# Point mutants of a nanobody designed against AlgF

The target was the alginate biosynthesis protein AlgF.

Target sequence: MALINYTQAVIPQTLPAGDFLAYTVPANTVAQVRASTFYNKSAAPITLKVSVVPSGAKLGAQHQVAQKNIPATSSYLNPEIINHVLKAGDKLYINGEGLNAYISVMEQVT

Starting nanobody (VHH), numbered sequentially along the chain: QVQLQESGGGLVQPGGSLRLSCAASGFTDNDGDMAWVRQAPGEGREWVSDIDASGSITYYADSVKGRFTIARDNVKNTLYLLMDSLKSDDTAVYYCARQQDDYELNGNKLYWGQGTQVTVSS

This is the structural model for those sequences.
């Protein structure tokens, strides 16, 4: 049985402006997203966008897999990314300035 | 005892150019993606650019695309940001960041430098 680590791809933090490179799958590793949470603490809606970029590719519109307008003082699970498999070198980009984000992954060394 | 040390900031006029450098030490390999992040006075952080371990796959925020160029030299363990056509809204502290897989605490850990000030005065 391969070594499996449950870890925090994104420790709880407030997202910066722009397309934030939140996580890159380590070499010799396959990852699966196990949980995600986004919380909008502000008084106005914030739009969340999440993209999964294959190793070797540049971020493009085709990589966006989720978009959600998160109302003020509301949380969002983002089920669109939960359980998805990411291969070594794949990247997770998140756009949602001001959201608090927290994402857990399972990593399996290959 | 990993360290990131930025340099090359300064005062420039609009339309000017600067080259920022970030010396990395204490890392045992070149597997980590590296990035430039900036923070203007009284504002949150902004993700400006990143580059993968190979140095060939790059990302630029729309606010800097076409004006800034990210590069890395894996022999010298140094990250660069070439900034052209600077504008007043580029005024910020620029931080070098490096992602590293660190099982001890977290799977995704950012190491940050101390920052270098870039001021574009009209």
């Amino acid at each position: 049985m391969a070594l499996i680590n449950y870890t925090q791809a994104v420790i709880p933090q407030t997202l910066p402006a722009g397309d934030f490179l939140a996580y890159t799958v380590p070499a010799n590793t396959v990852a699966q997203v196990r949980a995600s949470t986004f919380y909008n603490k502000s008084a106005a809606p914030i739009t969340l966008k999440v993209s999964v970029v294959p190793s070797g590719a540049k971020l493009g519109a085709q990589h966006q897999v989720a978009q959600k307008n998160i109302p003020a003082t509301s949380s969002y699970l983002n089920p669109e990314i939960i359980n998805h498999v990411l291969k070594a070198g794949d990247k997770l980009y998140i756009n949602g300035e001001g959201l608090n984000a927290y994402i857990s992954v399972m990593e399996q060394v290959t | 005892q990993v360290q990131l040390q930025e340099s090359g900031g300064g005062l420039v006029q609009p339309g000017g150019s600067l080259r920022l450098s970030c010396a990395a030490s204490g890392f045992t390999d070149n597997d980590g993606d590296m990035a430039w992040v900036r923070q203007a006075p009284g504002e949150g952080r902004e993700w400006v650019s990143d580059i993968d371990a190979s140095g060939s796959i790059t990302y630029y925020a729309d606010s800097v695309k076409g004006r800034f160029t990210i590069a890395r030299d894996n022999v010298k363990n140094t990250l660069y940001l070439l900034m052209d056509s600077l504008k007043s809204d580029d005024t910020a502290v620029y931080y070098c960041a490096r992602q590293q897989d660190d099982y001890e605490l977290n799977g995704n850990k950012l190491y940050w430098g101390q920052g270098t000030q870039v001021t574009v005065s009209s």

All structures and outcomes described here were predicted computationally, and none was tested by experiment.

1. The mutation Leu110→Phe altered a binder CDR3 residue that lay against target Phe20. The calculation favored this mutant, which became the parent, the design on which further mutations were made. Phe110 only grazed target Leu21, while binder Asn108 gained a hydrogen bond to the target backbone at Thr24 and binder Gln99 lost one at Leu21. These contacts did not clearly explain the gain.

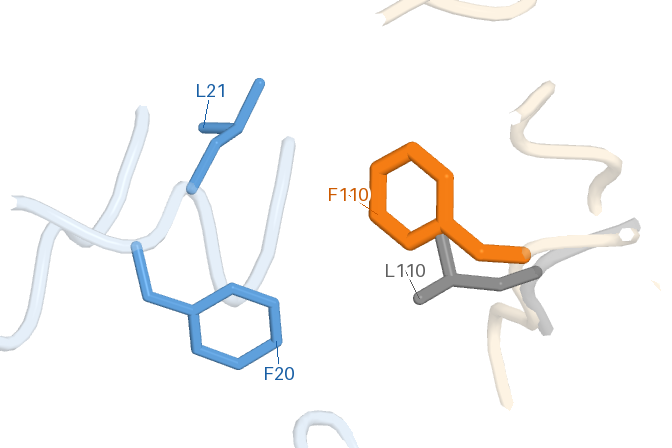
Leu110→Phe beside target Phe20 and Leu21, with the old side chain gray, the new one orange and target residues blue. Here and below, any dashes link polar atoms that lie close in one sampled model; a bond that most other predictions lack is treated as absent in the text.

2. Asp101→His replaced a CDR3 aspartate that touched target Pro26 and sat close to the like charge of target Glu107. It was predicted to be advantageous and was carried forward. His101 brushed target Thr7, and binder Asn108 traded its bond to target Thr24 for a main-chain hydrogen bond with target Gln8. Relief of repulsion between the carboxylates was a likely reason.

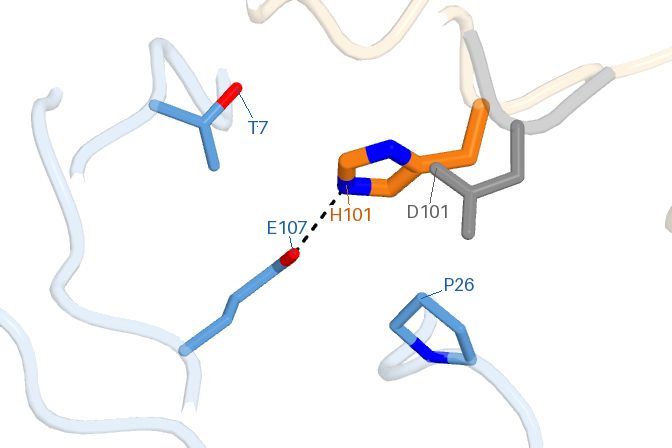
Asp101→His with target Thr7, Pro26 and Glu107.

3. Phe110→Ile put a branched aliphatic side chain in place of the ring that grazed target Leu21. The mutant was disfavored, and the parent was retained. Ile110 rested on target Phe20, and binder Gln99 regained its bond to the backbone of target Leu21. The contacts alone did not explain the result, although branching next to the backbone may suit this position poorly.

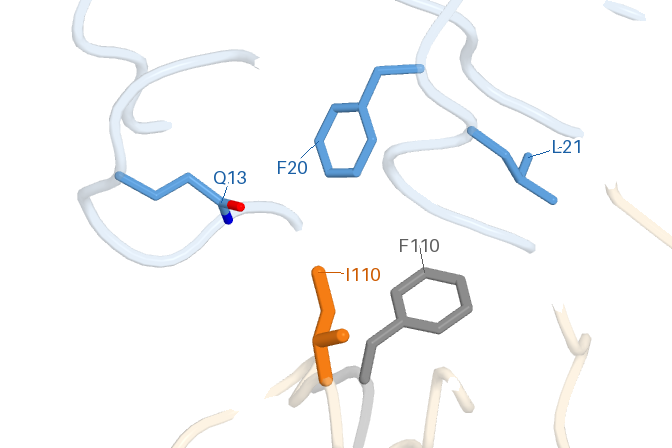
Phe110→Ile with target Gln13, Phe20 and Leu21.

4. Tyr59→Gly removed a CDR2 side chain that hydrogen-bonded to target Asp19 and lay against target Asp19, Leu59 and Tyr93. The mutation was predicted to be severely damaging. The nanobody could no longer be placed reliably on AlgF, presumably because glycine supplies neither a ring for packing nor a hydroxyl for the carboxylate.

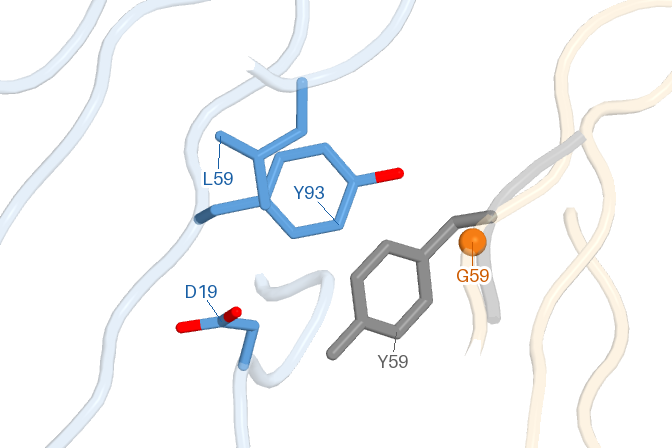
Tyr59→Gly with target Asp19, Leu59 and Tyr93.

5. Phe110→Leu restored the starting residue, now alongside His101, where the ring had lightly touched target Leu21. The calculation disfavored the reversion. Leu110 again contacted target Phe20, so there was no obvious loss of packing to account for the result, but the order agreed with mutant 1.

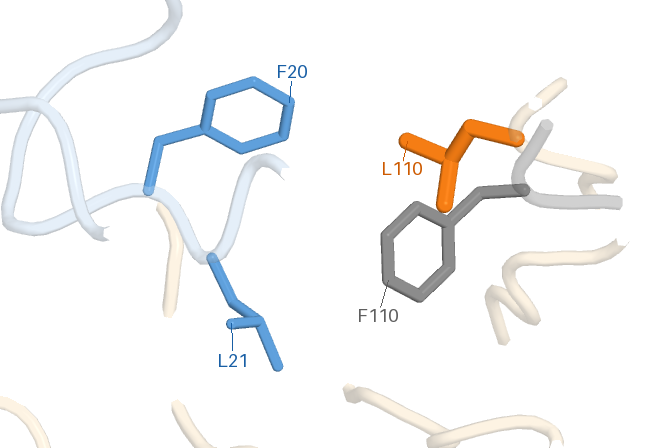
Phe110→Leu with target Phe20 and Leu21.

6. Asn106→Leu changed a CDR3 residue whose main chain hydrogen-bonded to that of target Gln8. It was predicted to be tolerated, but offered no advantage and was not kept. Leu106 lacked that bond and only skimmed target Thr7 and Gln8, suggesting that neither the bond nor the amide side chain contributed much.

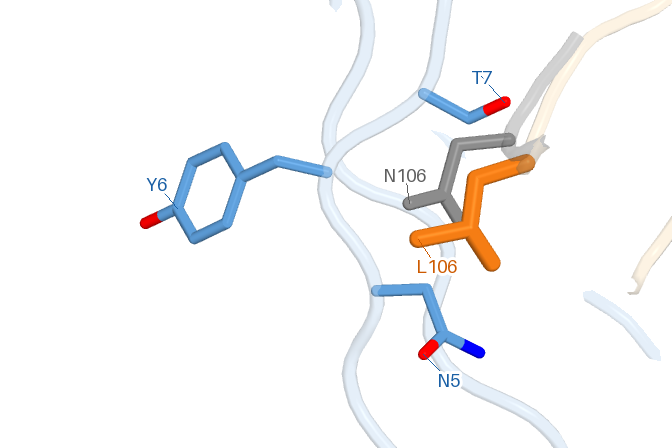
Asn106→Leu with target Asn5, Tyr6 and Thr7.

7. Tyr59→Arg placed a positive charge where the tyrosine had bonded to target Asp19 and contacted target Leu59 and Tyr93. This mutant was strongly disfavored and yielded no dependable model of the complex. Although arginine can in principle pair with aspartate, its flexible, charged chain was probably a poor substitute for a rigid ring on this partly hydrophobic patch.

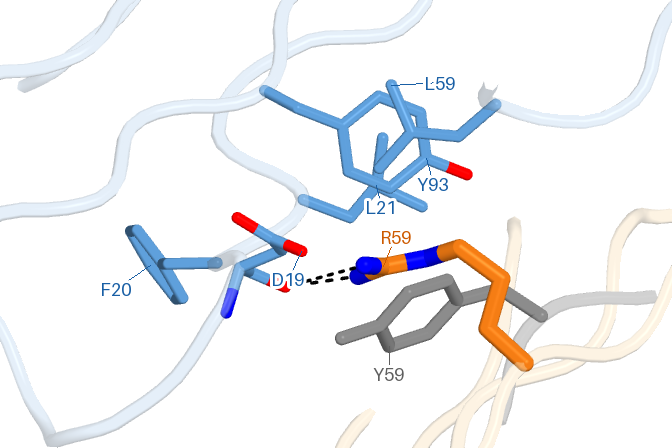
Tyr59→Arg with target Asp19, Phe20, Leu21, Leu59 and Tyr93.

8. In CDR1, Asp33→Thr replaced a residue that rested on target Leu21 and hydrogen-bonded to target Thr24. The calculation disfavored it by a wide margin. Thr33 kept the Leu21 contact but not the hydrogen bond, so the penalty may have come from losing that bond, the negative charge, or both.

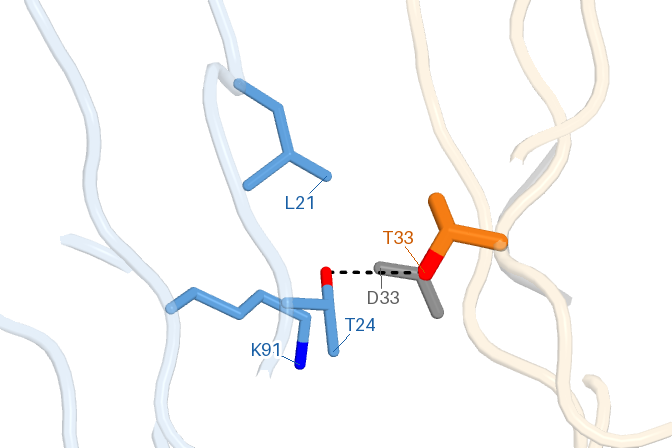
Asp33→Thr with target Leu21, Thr24 and Lys91.

9. Asp33→Glu lengthened the side chain that met target Leu21 and Thr24 while preserving its charge. It was predicted to be damaging, though less so than threonine. Glu33 touched both residues and formed a salt bridge with target Lys91, but made no hydrogen bond to Thr24. The new ion pair apparently did not compensate for moving the carboxylate.

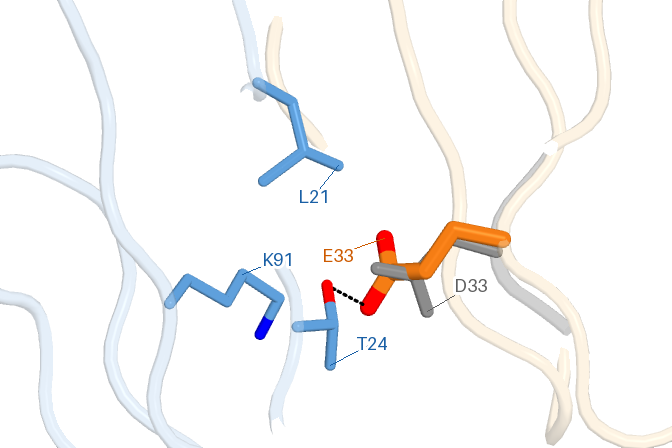
Asp33→Glu with target Leu21, Thr24 and Lys91.

10. Gly107→Gln added a side chain at a CDR3 position that had made only glancing contact with target Thr7 and Gln8. Favored by the calculation, this mutant became the parent, retaining His101 and Phe110. Gln107 hydrogen-bonded to target Gln8 and lay against both it and target Ile11. The gain probably came from engaging surface that glycine could not reach.

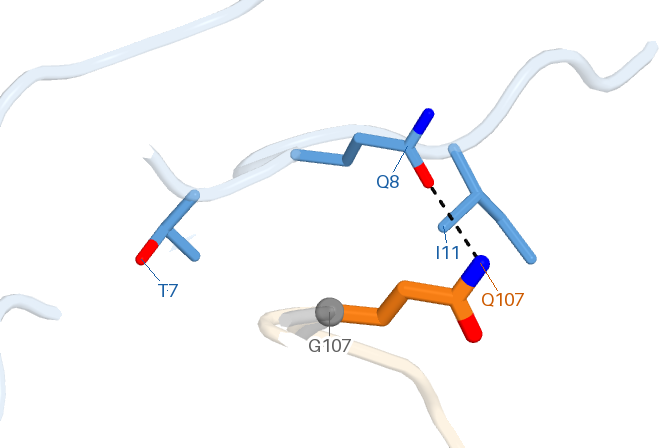
Gly107→Gln with target Thr7, Gln8 and Ile11.

11. Asp33→Met substituted a long nonpolar chain for the aspartate that touched target Leu21 and bonded to target Thr24. The prediction was one of severe damage, with no reliable placement of the nanobody. Methionine might suit a neighboring leucine, but it lacks the charge and hydrogen-bonding strength that this position appeared to need.

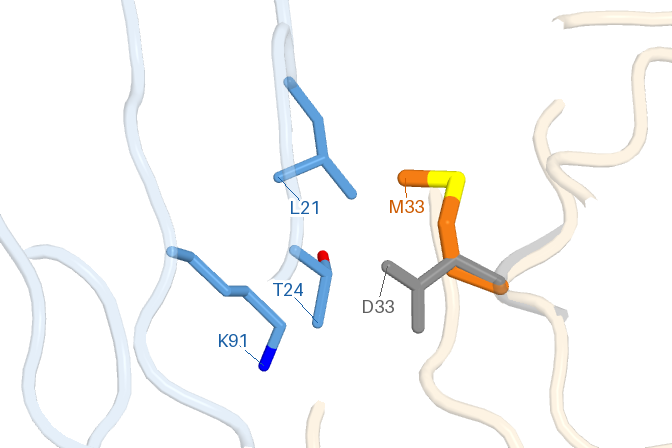
Asp33→Met, superimposed on the parent's pose, with target Leu21, Thr24 and Lys91.

12. Ile57→Val shortened a CDR2 side chain that sat against a target loop at Gly56 and Lys58. The calculation was indifferent, and isoleucine stayed. Val57 contacted the same residues, which suggested that the extra methyl group was dispensable.

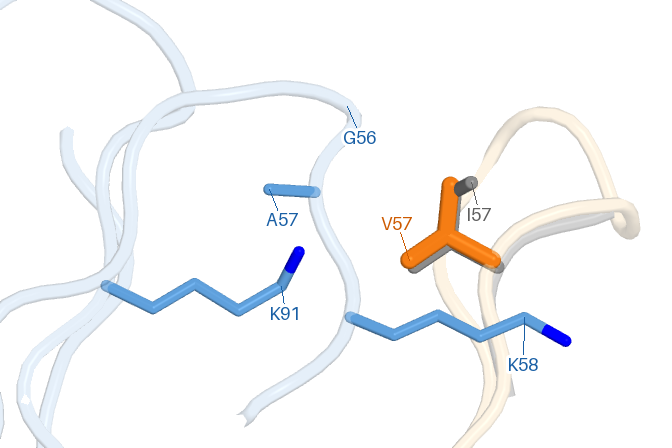
Ile57→Val with target Gly56, Ala57, Lys58 and Lys91.

13. Asp33→Asn exchanged the carboxylate beside target Leu21 and Thr24 for an amide of nearly the same shape. The mutant was heavily disfavored, and its position on the target was uncertain. Since every neutral replacement fared much worse than the parent while glutamate cost less, the negative charge seemed important, perhaps because target Lys91 was nearby.

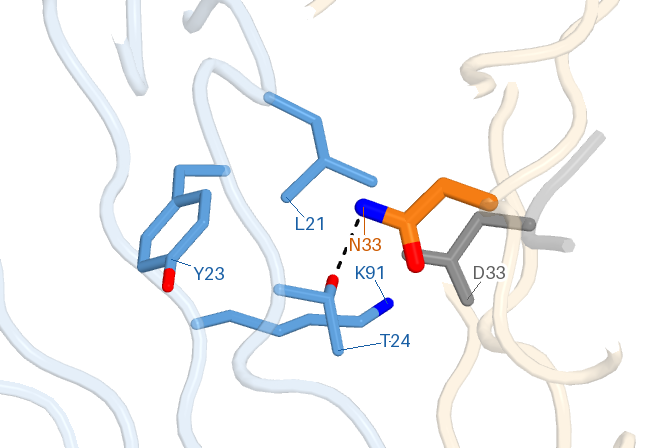
Asp33→Asn with target Leu21, Tyr23, Thr24 and Lys91.

14. Phe110→Val replaced a ring that, in the current parent, lay against both target Phe20 and Leu21. This mutation was predicted to be damaging. Val110 made no consistent contact with AlgF, although binder Gln99 recovered its bond to the backbone of target Leu21. Valine was probably too short to reach the hydrophobic patch, and it shares isoleucine's branching next to the backbone.

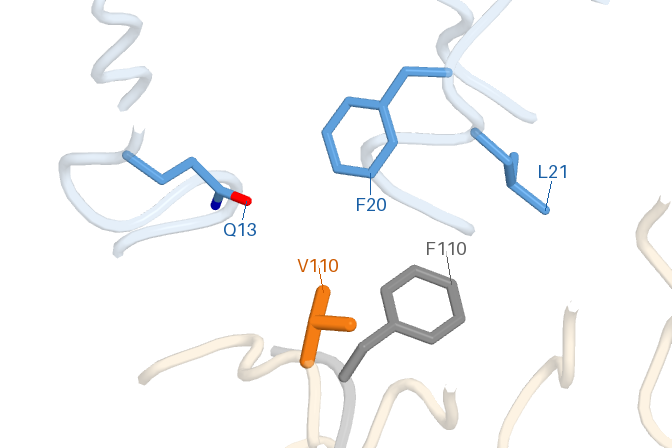
Phe110→Val with target Gln13, Phe20 and Leu21.

15. Phe110→Tyr added a hydroxyl to the ring that contacted target Phe20 and Leu21. It was predicted to be tolerated, and the parent was unchanged. Tyr110 stayed against Phe20 and hydrogen-bonded to the Leu21 backbone, apparently an even exchange of packing for a polar contact.

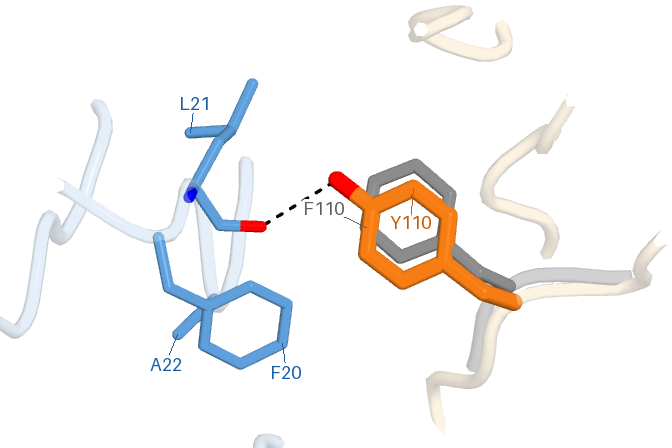
Phe110→Tyr with target Phe20, Leu21 and Ala22.

16. Phe110→Leu was made again, this time with Gln107 present and the ring resting on target Phe20 and Leu21. The calculation neither favored nor disfavored it, and phenylalanine was kept. Leu110 touched target Phe20, binder Gln99 bonded to the backbone of target Leu21, and binder Trp47 and Asn106 gained contacts with target Pro16 and Asn5, respectively. These additions may have offset the loss of the ring. Comparison with mutant 5 suggested that the cost of leucine depended on the rest of the loop.

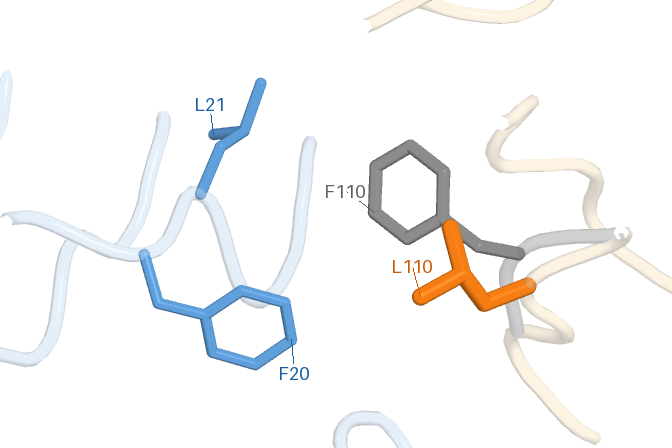
Phe110→Leu with target Phe20 and Leu21.

17. Asn108→Val altered a CDR3 residue that paired main chain to main chain with target Gln8, hydrogen-bonded to the target backbone at Ala9 and Ala22, and lay against target Ala9 and Tyr23. The mutant was predicted to be neutral and was not adopted. Val108 preserved the pairing and the packing but lost the bonds to Ala9 and Ala22, and binder His101 lost its contact with target Thr7. Backbone pairing and fit may therefore have mattered more than the amide.

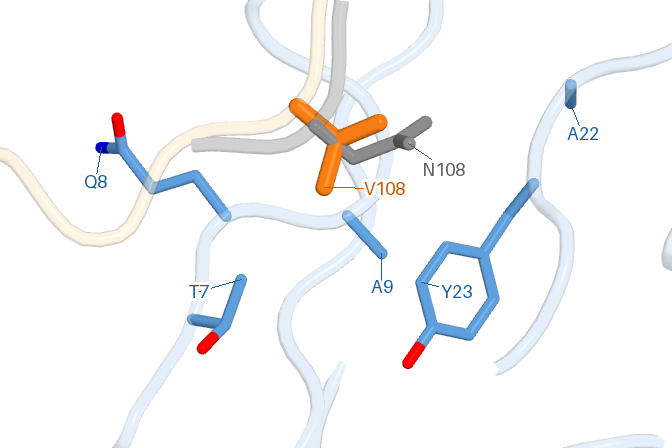
Asn108→Val with target Thr7, Gln8, Ala9, Ala22 and Tyr23.

18. Gln107→Leu put a nonpolar side chain where glutamine had bonded to target Gln8 and contacted both it and target Ile11. Predicted to be tolerated without benefit, it was not carried forward. Leu107 retained only the Ile11 contact. Reaching this hydrophobic residue, as both side chains did, was plausibly more important than the hydrogen bond.

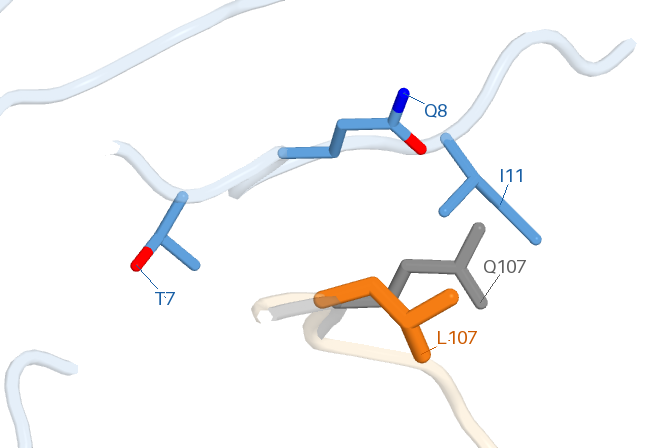
Gln107→Leu with target Thr7, Gln8 and Ile11.

The best design of the series was mutant 10, which differed from the starting nanobody by Asp101→His/Gly107→Gln/Leu110→Phe, all in CDR3. It was strongly favored over the start, and its interface was predicted with confidence.

Final sequence: QVQLQESGGGLVQPGGSLRLSCAASGFTDNDGDMAWVRQAPGEGREWVSDIDASGSITYYADSVKGRFTIARDNVKNTLYLLMDSLKSDDTAVYYCARQQHDYELNQNKFYWGQGTQVTVSS

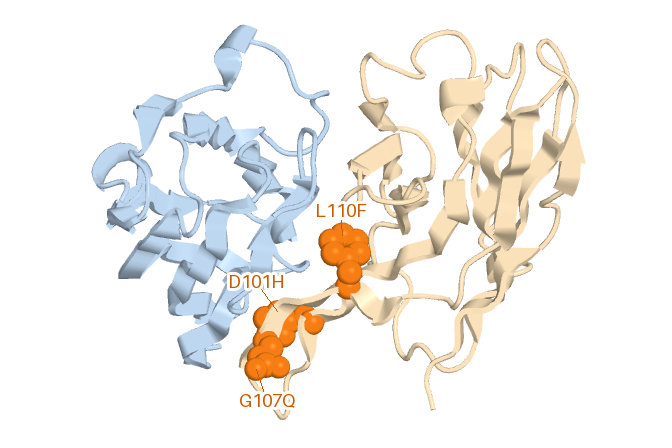
The final complex, with AlgF pale blue, the nanobody pale orange and the side chains that differ from the start as orange spheres.

Overall, the predictions favored a binder anchored by Asp33 and Tyr59. Position 33 called for a short, negatively charged side chain able to bond to target Thr24, and position 59 for a tyrosine that could bond to target Asp19 while resting on target Leu59 and Tyr93. Binder framework residues Arg45, Glu46 and Trp47 met the target between Ala17 and Leu21, and binder Asp50 bonded to target Tyr93, but these positions were not varied.

In CDR3, the calculation preferred histidine to aspartate at position 101, near target Glu107. It favored a side chain at binder position 107 that reached target Ile11, either glutamine or leucine. At position 110, beside target Phe20, it favored an aromatic ring, which leucine matched only in the Gln107 parent. Leu106, Val108 and, in CDR2, Val57 were tolerated without gain. The choices to avoid, according to the predictions, were neutral or longer residues at binder position 33, glycine or arginine at 59, aspartate at 101, glycine at 107, and valine or isoleucine at 110.